# Mutating a Minibinder Against a Putative Pterin-4-alpha-carbinolamine Dehydratase

The target was a putative bacterial pterin-4-alpha-carbinolamine dehydratase: MQCNLASKECIPCKGDVPPLAEKELADLLENLGNSWEVAEGKKLTKEYKFGNFREALAFTNRVGELAESQGHHPEIHLAWGRVKLVIRTHKIDGLTESDFILAAKADQLPR

The starting design was a 79-residue minibinder: NYNDYEEYDRRFMRMLREVSADFAKTFGAKKAKIDIDFKKDGRIRKADVIFYDKNGNEILRVHRDQDAREEEMSLIFPN

This is the structural model for those sequences.
Amino acid sequence: MQCNLASKECIPCKGDVPPLAEKELADLLENLGNSWEVAEGKKLTKEYKFGNFREALAFTNRVGELAESQGHHPEIHLAWGRVKLVIRTHKIDGLTESDFILAAKADQLPR
Amino acid sequence: NYNDYEEYDRRFMRMLREVSADFAKTFGAKKAKIDIDFKKDGRIRKADVIFYDKNGNEILRVHRDQDAREEEMSLIFPN
Repeated sequence: MQCNLASKECIPCKGDVPPLAEKELADLLENLGNSWEVAEGKKLTKEYKFGNFREALAFTNRVGELAESQGHHPEIHLAWGRVKLVIRTHKIDGLTESDFILAAKADQLPR
Repeated sequence: NYNDYEEYDRRFMRMLREVSADFAKTFGAKKAKIDIDFKKDGRIRKADVIFYDKNGNEILRVHRDQDAREEEMSLIFPN
């Protein structure tokens, strides 16, 4: 049996959650996979490609609904034919498990 | 080309207005404000559409500046 990241729920950050240690980040990133990258040691990033603006906008709205349901919001960069997600925990200016959970759930959204 | 910039600004603002209704529904916005920074020639340097809940709290900012590539706009949530 395996409980993957996408099956978990994001935990609201109240400012007392410590940032993940380097080893934990590496393990979560490996588990997440799927072309996600850690930038600056404190942000998860991934770019999704689409055939047109309408498809990119529809995906953006799905990410928005997901973010609302999880109480955890990415920065979303919407352009013609692409959406880039930048996920981090603002209150600690770094990464928590919830960032990885949100990333995994985003990967399961319809494109 | 000056025409290209004016066309781009109009297209951007139209696109922002169209997607803002979707974002307002998705994120539960009750009010929106447009904040535009203009260059001295009257062209847009950057623009924000700021969405608020019923209590006046900012819940989403849609941002675009002049140097964005591929007509990118950024959705930024205050936390």

The target's site comprised a helix running through Phe53 to Glu68, an adjacent strand from Glu75 to Ala79, and nearby residues including His73, Trp80 and Arg82. The binder laid its first helix against the target's helix and paired its fourth strand with the target's strand. All structures and binding outcomes here were predicted by computer, not measured.

Each design was made from the best one so far, called the baseline. Mutations always refer to the binder.

## p.Glu70Val/p.Glu71Val

When evaluated, p.Glu70Val/p.Glu71Val greatly hurt predicted binding. In the binder's loop, Glu70 had formed a salt bridge with target Arg82, while Glu71 grazed target Leu78 and Ala79. Valine cannot supply that charge pairing, and no reliable complex emerged.

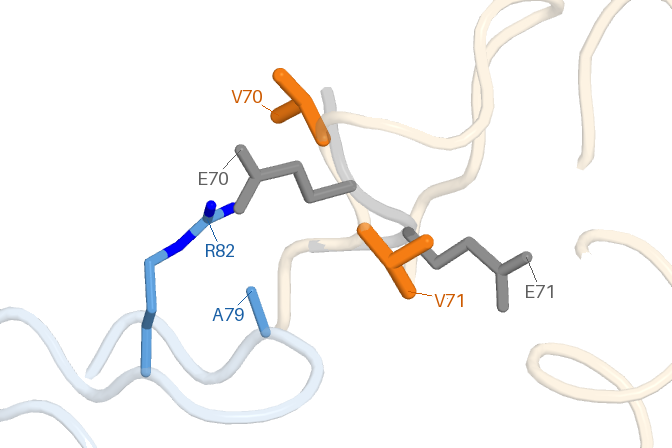
Close-up of p.Glu70Val/p.Glu71Val near target Ala79 and Arg82, with old side chains gray, new ones orange and target residues blue. Throughout, dashed lines are the polar contacts of just the one model drawn; the text follows the consensus of the predictions, so the two can differ.

## p.Glu70Ser/p.Glu72Asp

The computed verdict on p.Glu70Ser/p.Glu72Asp was destabilizing for binding. Both glutamates had paired with target Arg82, and Glu72 also lay against target His77. Losing one charge and shortening the other's reach may have loosened the loop, though the binder's placement was uncertain.

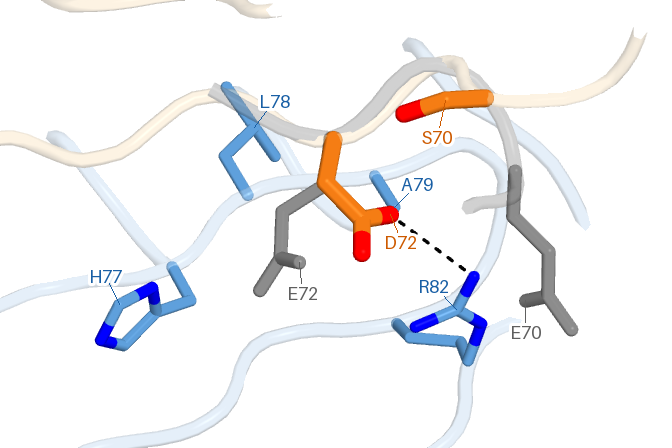
p.Glu70Ser/p.Glu72Asp near target His77 and Arg82.

## p.Met13Lys

The p.Met13Lys design counted as neutral for predicted binding and was not kept. Neither side chain at this helix position touched the target consistently, which probably explained the tolerance.

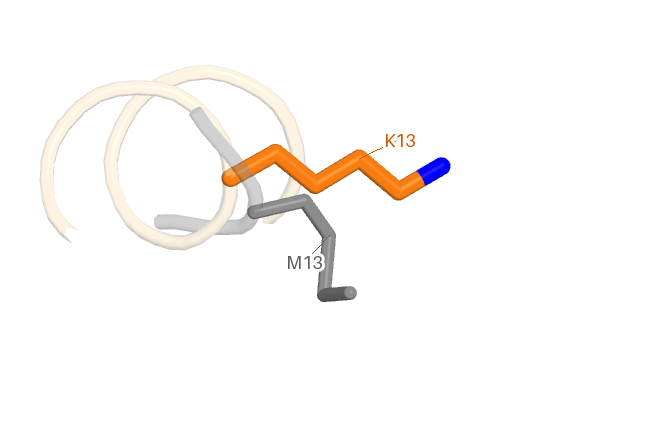
p.Met13Lys, with no target residue near enough to draw.

## p.Phe23Tyr/p.Ser74Pro

With p.Phe23Tyr/p.Ser74Pro, predicted binding fell sharply. Phe23 had rested on target Leu57, Thr60 and Asn61, and Ser74 had hydrogen-bonded to target His77. Tyrosine adds a hydroxyl that is costly to bury, while proline removes serine's hydroxyl and disrupts strands. Either could explain the lack of a dependable model.

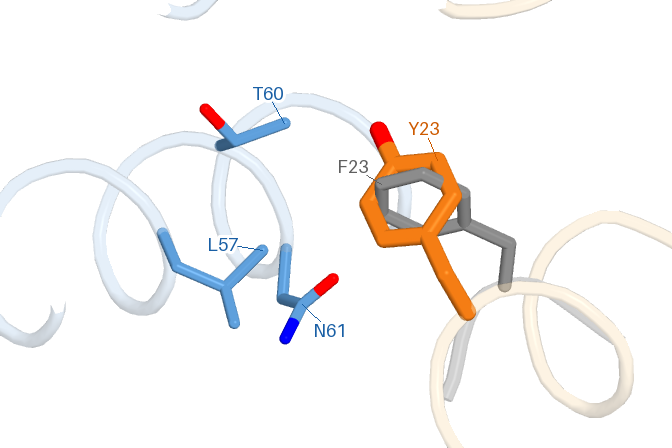
p.Phe23Tyr beside target Leu57, Thr60 and Asn61.

## p.Phe27Ala/p.Glu70Lys

Against the baseline, p.Phe27Ala/p.Glu70Lys was predicted to be weaker. Phe27 had covered target Gly64 and Glu68, a surface alanine could hardly fill, and lysine brought a positive charge to a position that had paired with target Arg82. The resulting arrangement was unresolved.

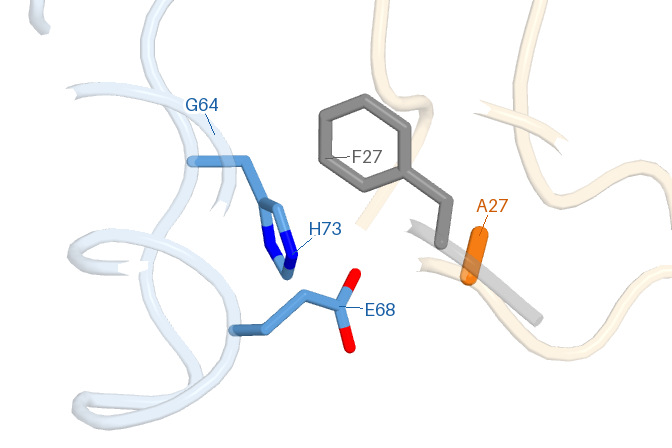
p.Phe27Ala beside target Gly64, Glu68 and His73.

## p.Glu70Asp/p.Leu75Ile

On evaluation, p.Glu70Asp/p.Leu75Ile greatly helped predicted binding and became the baseline. Asp70 kept the salt bridge to target Arg82, packed against that residue and added a backbone hydrogen bond to target Trp80. Ile75, whose branched shape suits strands, preserved leucine's backbone bond and packing with target Ile76.

The binder's helix contacts also shifted: Asp22 met target Asn61, and Phe23 exchanged target Leu57 for Gly64 and Ile76. Binder Val19 left target Phe53, and binder Glu72 left target His77. A better overall fit seemed likely, but neither mutation could be credited alone.

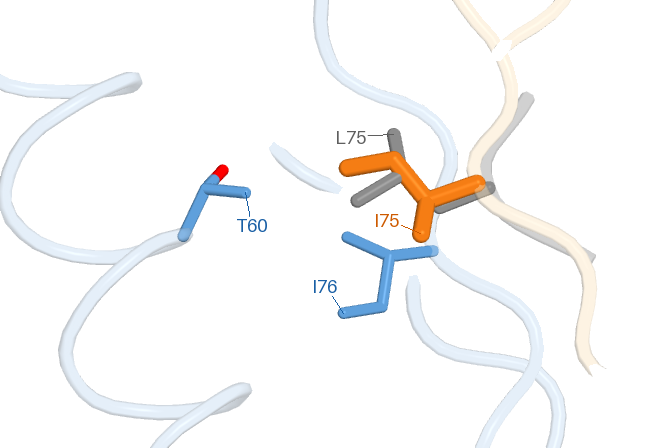
p.Leu75Ile beside target Thr60 and Ile76.

## p.Glu72Trp/p.Ile75Tyr

The p.Glu72Trp/p.Ile75Tyr variant was judged strongly destabilizing for predicted binding. The binder docked differently, with both new rings on target Phe53 and Trp80, and Tyr75 also on target Arg54. Gone were Glu72's salt bridge to target Arg82 and Ile75's backbone pairing with target Ile76. Aromatic contact apparently could not replace them.

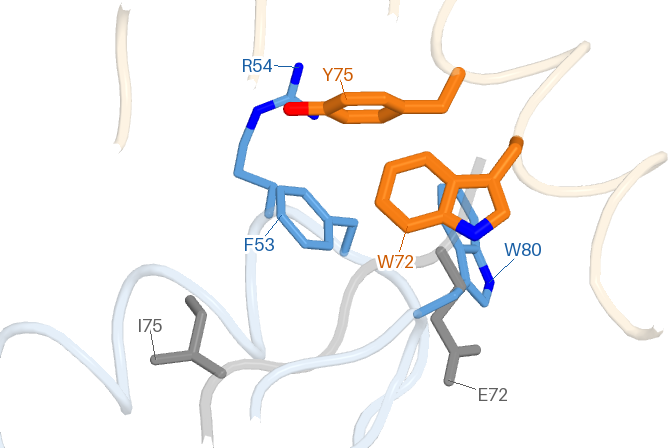
p.Glu72Trp/p.Ile75Tyr near target Phe53, Arg54 and Trp80, with the old binder overlaid on the new pose.

## p.Glu72Pro/p.Phe77Met

The predictions made p.Glu72Pro/p.Phe77Met a heavy loser for binding. Glu72 had engaged target Ala79 and Arg82, and Phe77 had leaned on target His73. The mutations removed a charge and a flat ring at opposite ends of the binder's strand, plausibly unsettling both, and no trustworthy placement was found.

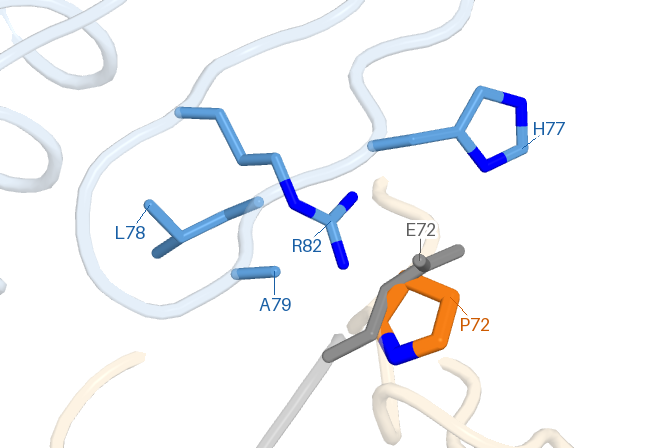
p.Glu72Pro near target His77, Leu78, Ala79 and Arg82.

## p.Glu18Tyr

Introducing p.Glu18Tyr lowered predicted binding. Glu18, in the binder's helix, had made no lasting contact. Tyr18 reached target Leu57, and binder Val19 regained target Phe53. These added contacts did not explain the decline.

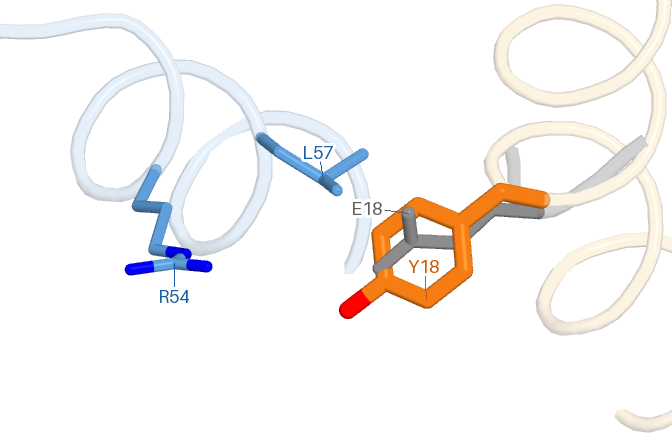
p.Glu18Tyr near target Arg54 and Leu57.

## p.Val19Ile/p.Ile75Val

Relative to the baseline, p.Val19Ile/p.Ile75Val was far weaker in prediction. Val19 had fitted against target Leu57 and Leu78, and Ile75 against target Ile76. Adding a carbon at one position and removing one at the other may have spoiled a close hydrophobic fit, but the model was too uncertain to show this.

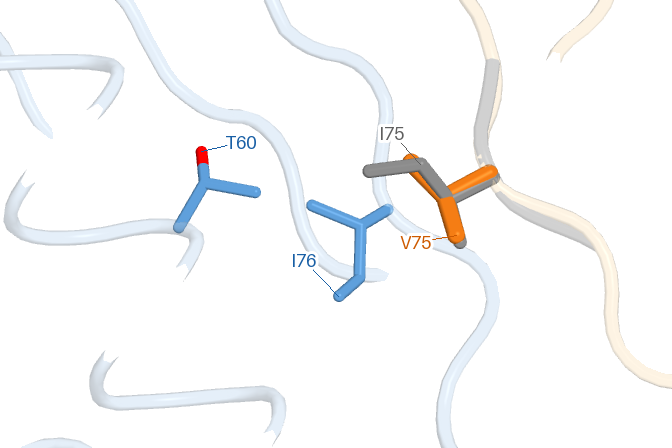
p.Ile75Val beside target Thr60 and Ile76.

## p.Asp22Glu/p.Phe77Leu

Evaluation showed that p.Asp22Glu/p.Phe77Leu badly hurt modelled binding. Asp22 had hydrogen-bonded to target Asn61, and Phe77 had contacted target His73. Although charge and hydrophobicity were conserved, no credible complex formed, suggesting that length or ring shape mattered.

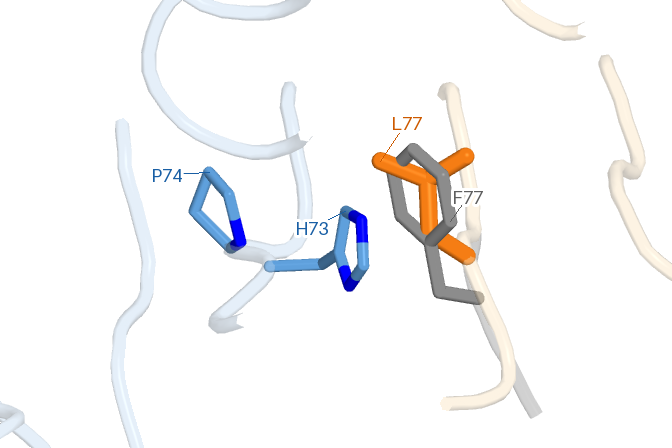
p.Phe77Leu beside target His73 and Pro74.

## p.Glu18Leu/p.Ile76Phe

The verdict on p.Glu18Leu/p.Ile76Phe was stabilizing for predicted binding, and it became the baseline. Leu18 brushed target Leu57, where glutamate had made no regular contact. Binder Phe76 retained isoleucine's contact with target Glu75 and extended to target His77. A broad ring plausibly suited this face of the strand, although the two contributions were not separated.

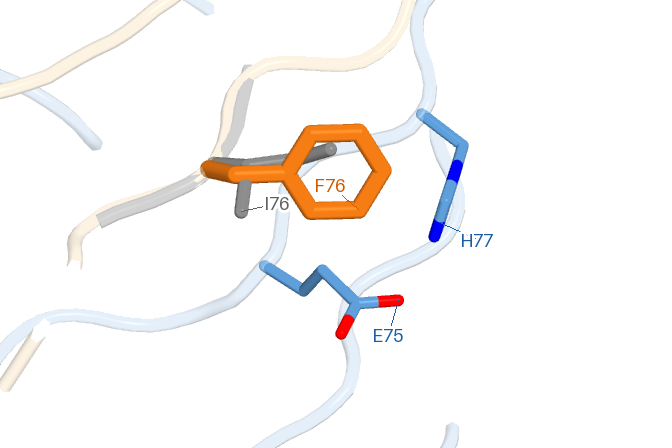
p.Ile76Phe beside target Glu75 and His77.

## p.Thr26Ile

The p.Thr26Ile design was a predicted winner for binding and replaced the baseline. Thr26 had touched only target Glu65, whereas Ile26 lay across target Asn61, Gly64, Glu65 and Glu68. Glycine leaves room on a helix surface, and the larger nonpolar side chain probably filled it while contacting the carbon portions of the polar neighbors.

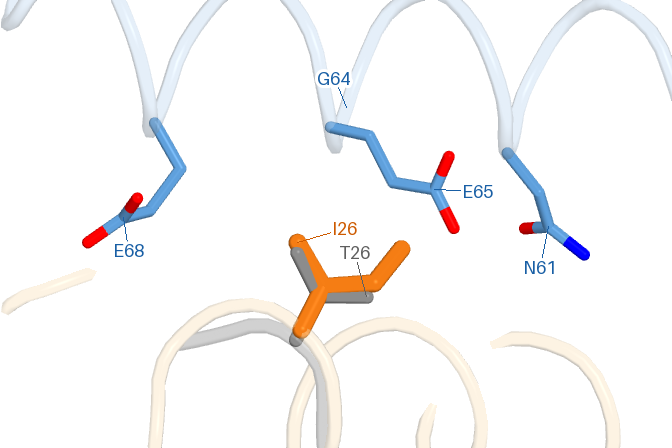
p.Thr26Ile against target Asn61, Gly64, Glu65 and Glu68.

## p.Leu18Ala/p.Phe23Glu

With p.Leu18Ala/p.Phe23Glu, expected binding went down. Ala18 lost the light touch on target Leu57. Glu23 only skimmed target Thr60 and Asn61, where phenylalanine had also reached target Gly64 and Ile76. Binder Ile26 and Asp70 lost some packing too, although binder Val19 regained target Phe53. Exchanging a well-packed ring for a charge was a likely, but unisolated, cause.

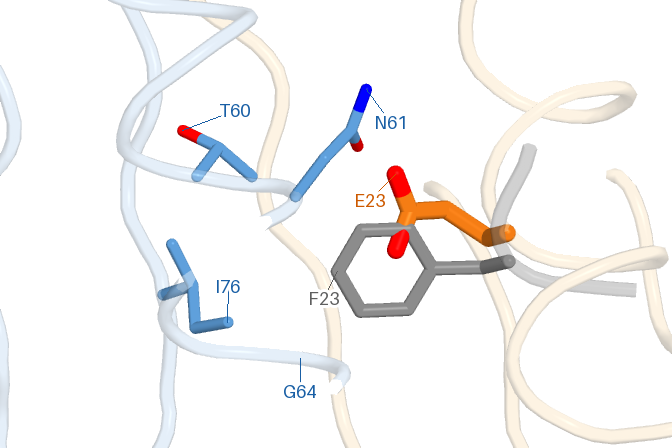
p.Phe23Glu near target Thr60, Asn61, Gly64 and Ile76.

## p.Phe27Arg/p.Ile75Ser

Compared with the baseline, p.Phe27Arg/p.Ile75Ser was predicted to be much weaker. Phe27 had spanned target Gly64, Glu68 and His73, and Ile75 had nestled against target Ile76. Arginine might have paired with target Glu68, but no convincing complex appeared, perhaps because hydrophobic packing was lost from both helix and strand.

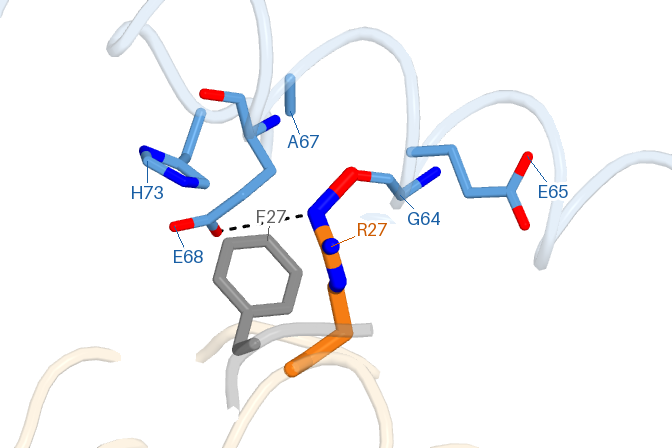
p.Phe27Arg near target Gly64, Glu68 and His73.

## p.Glu71Ser

When evaluated, p.Glu71Ser neither helped nor hurt predicted binding and was not retained. Serine gave up faint contacts with target Phe53, Leu78 and Ala79. Binder Arg69 gained a salt bridge to target Glu47 and a backbone hydrogen bond to target Arg82, but approached the latter's positive charge. Binder Asp70 lost its bond to target Trp80, and binder Ile26 left target Glu68. These changes appeared to cancel.

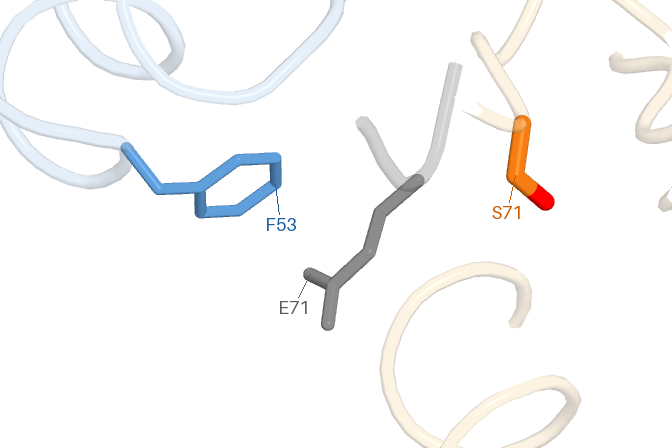
p.Glu71Ser near target Phe53.

## p.Asp70Met

The computed verdict on p.Asp70Met was strongly destabilizing for binding. Methionine kept none of aspartate's contacts with target Trp80 and Arg82, and binder Glu72 also lost its hold on target Ala79 and Arg82. This single mutation suggested that the acid at position 70 anchored the surrounding loop.

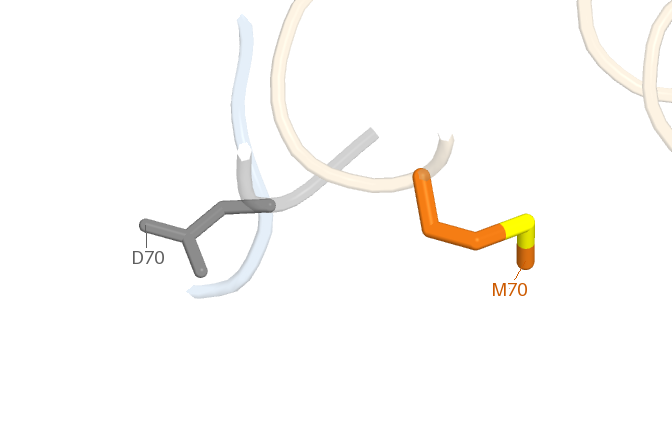
p.Asp70Met, with the old binder overlaid on the new pose and no target residue near enough to draw.

## What the Target Favored

The best design carried p.Glu18Leu/p.Thr26Ile/p.Glu70Asp/p.Leu75Ile/p.Ile76Phe. It was predicted to bind far better than the start, through a confidently modelled interface.

Its sequence was: NYNDYEEYDRRFMRMLRLVSADFAKIFGAKKAKIDIDFKKDGRIRKADVIFYDKNGNEILRVHRDQDARDEEMSIFFPN

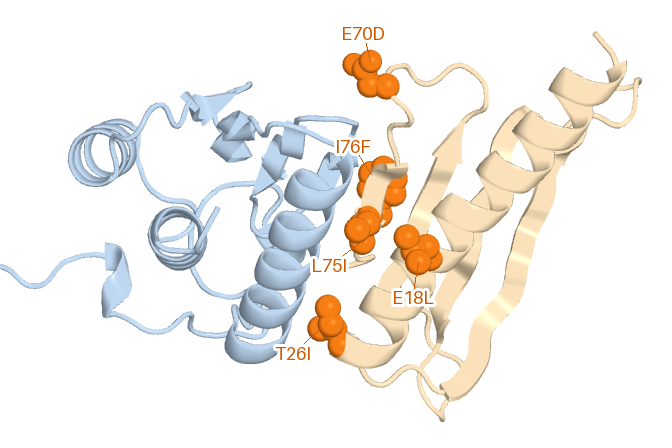
The final complex, with the target pale blue, the binder pale orange and side chains differing from the start as orange spheres.

Along the binder's helix, the predictions favored nonpolar coverage: Met15 on target Phe53, Val19 on target Leu57 and Leu78, and Phe23, Ile26 and Phe27 around target Gly64. Binder Asp22 supplied a hydrogen bond to target Asn61.

Along the binder's strand, they favored backbone pairing from Met73 and Ile75 to target Leu78 and Ile76, with Ser74 bonding to target His77. Aromatic rings at binder positions 76 and 77 covered target His77 and His73, respectively. In the preceding loop, they favored the acids Asp70 and Glu72 facing target Arg82, while binder positions 13 and 71 each tolerated a substitution.

The predictions argued most directly against losing the acid at binder position 70, and also against tyrosine at 18. Evidence from paired mutations further discouraged proline in or beside the strand, replacing the phenylalanines at 23, 27 or 77, and exchanging Ile75 for a smaller, polar or aromatic side chain.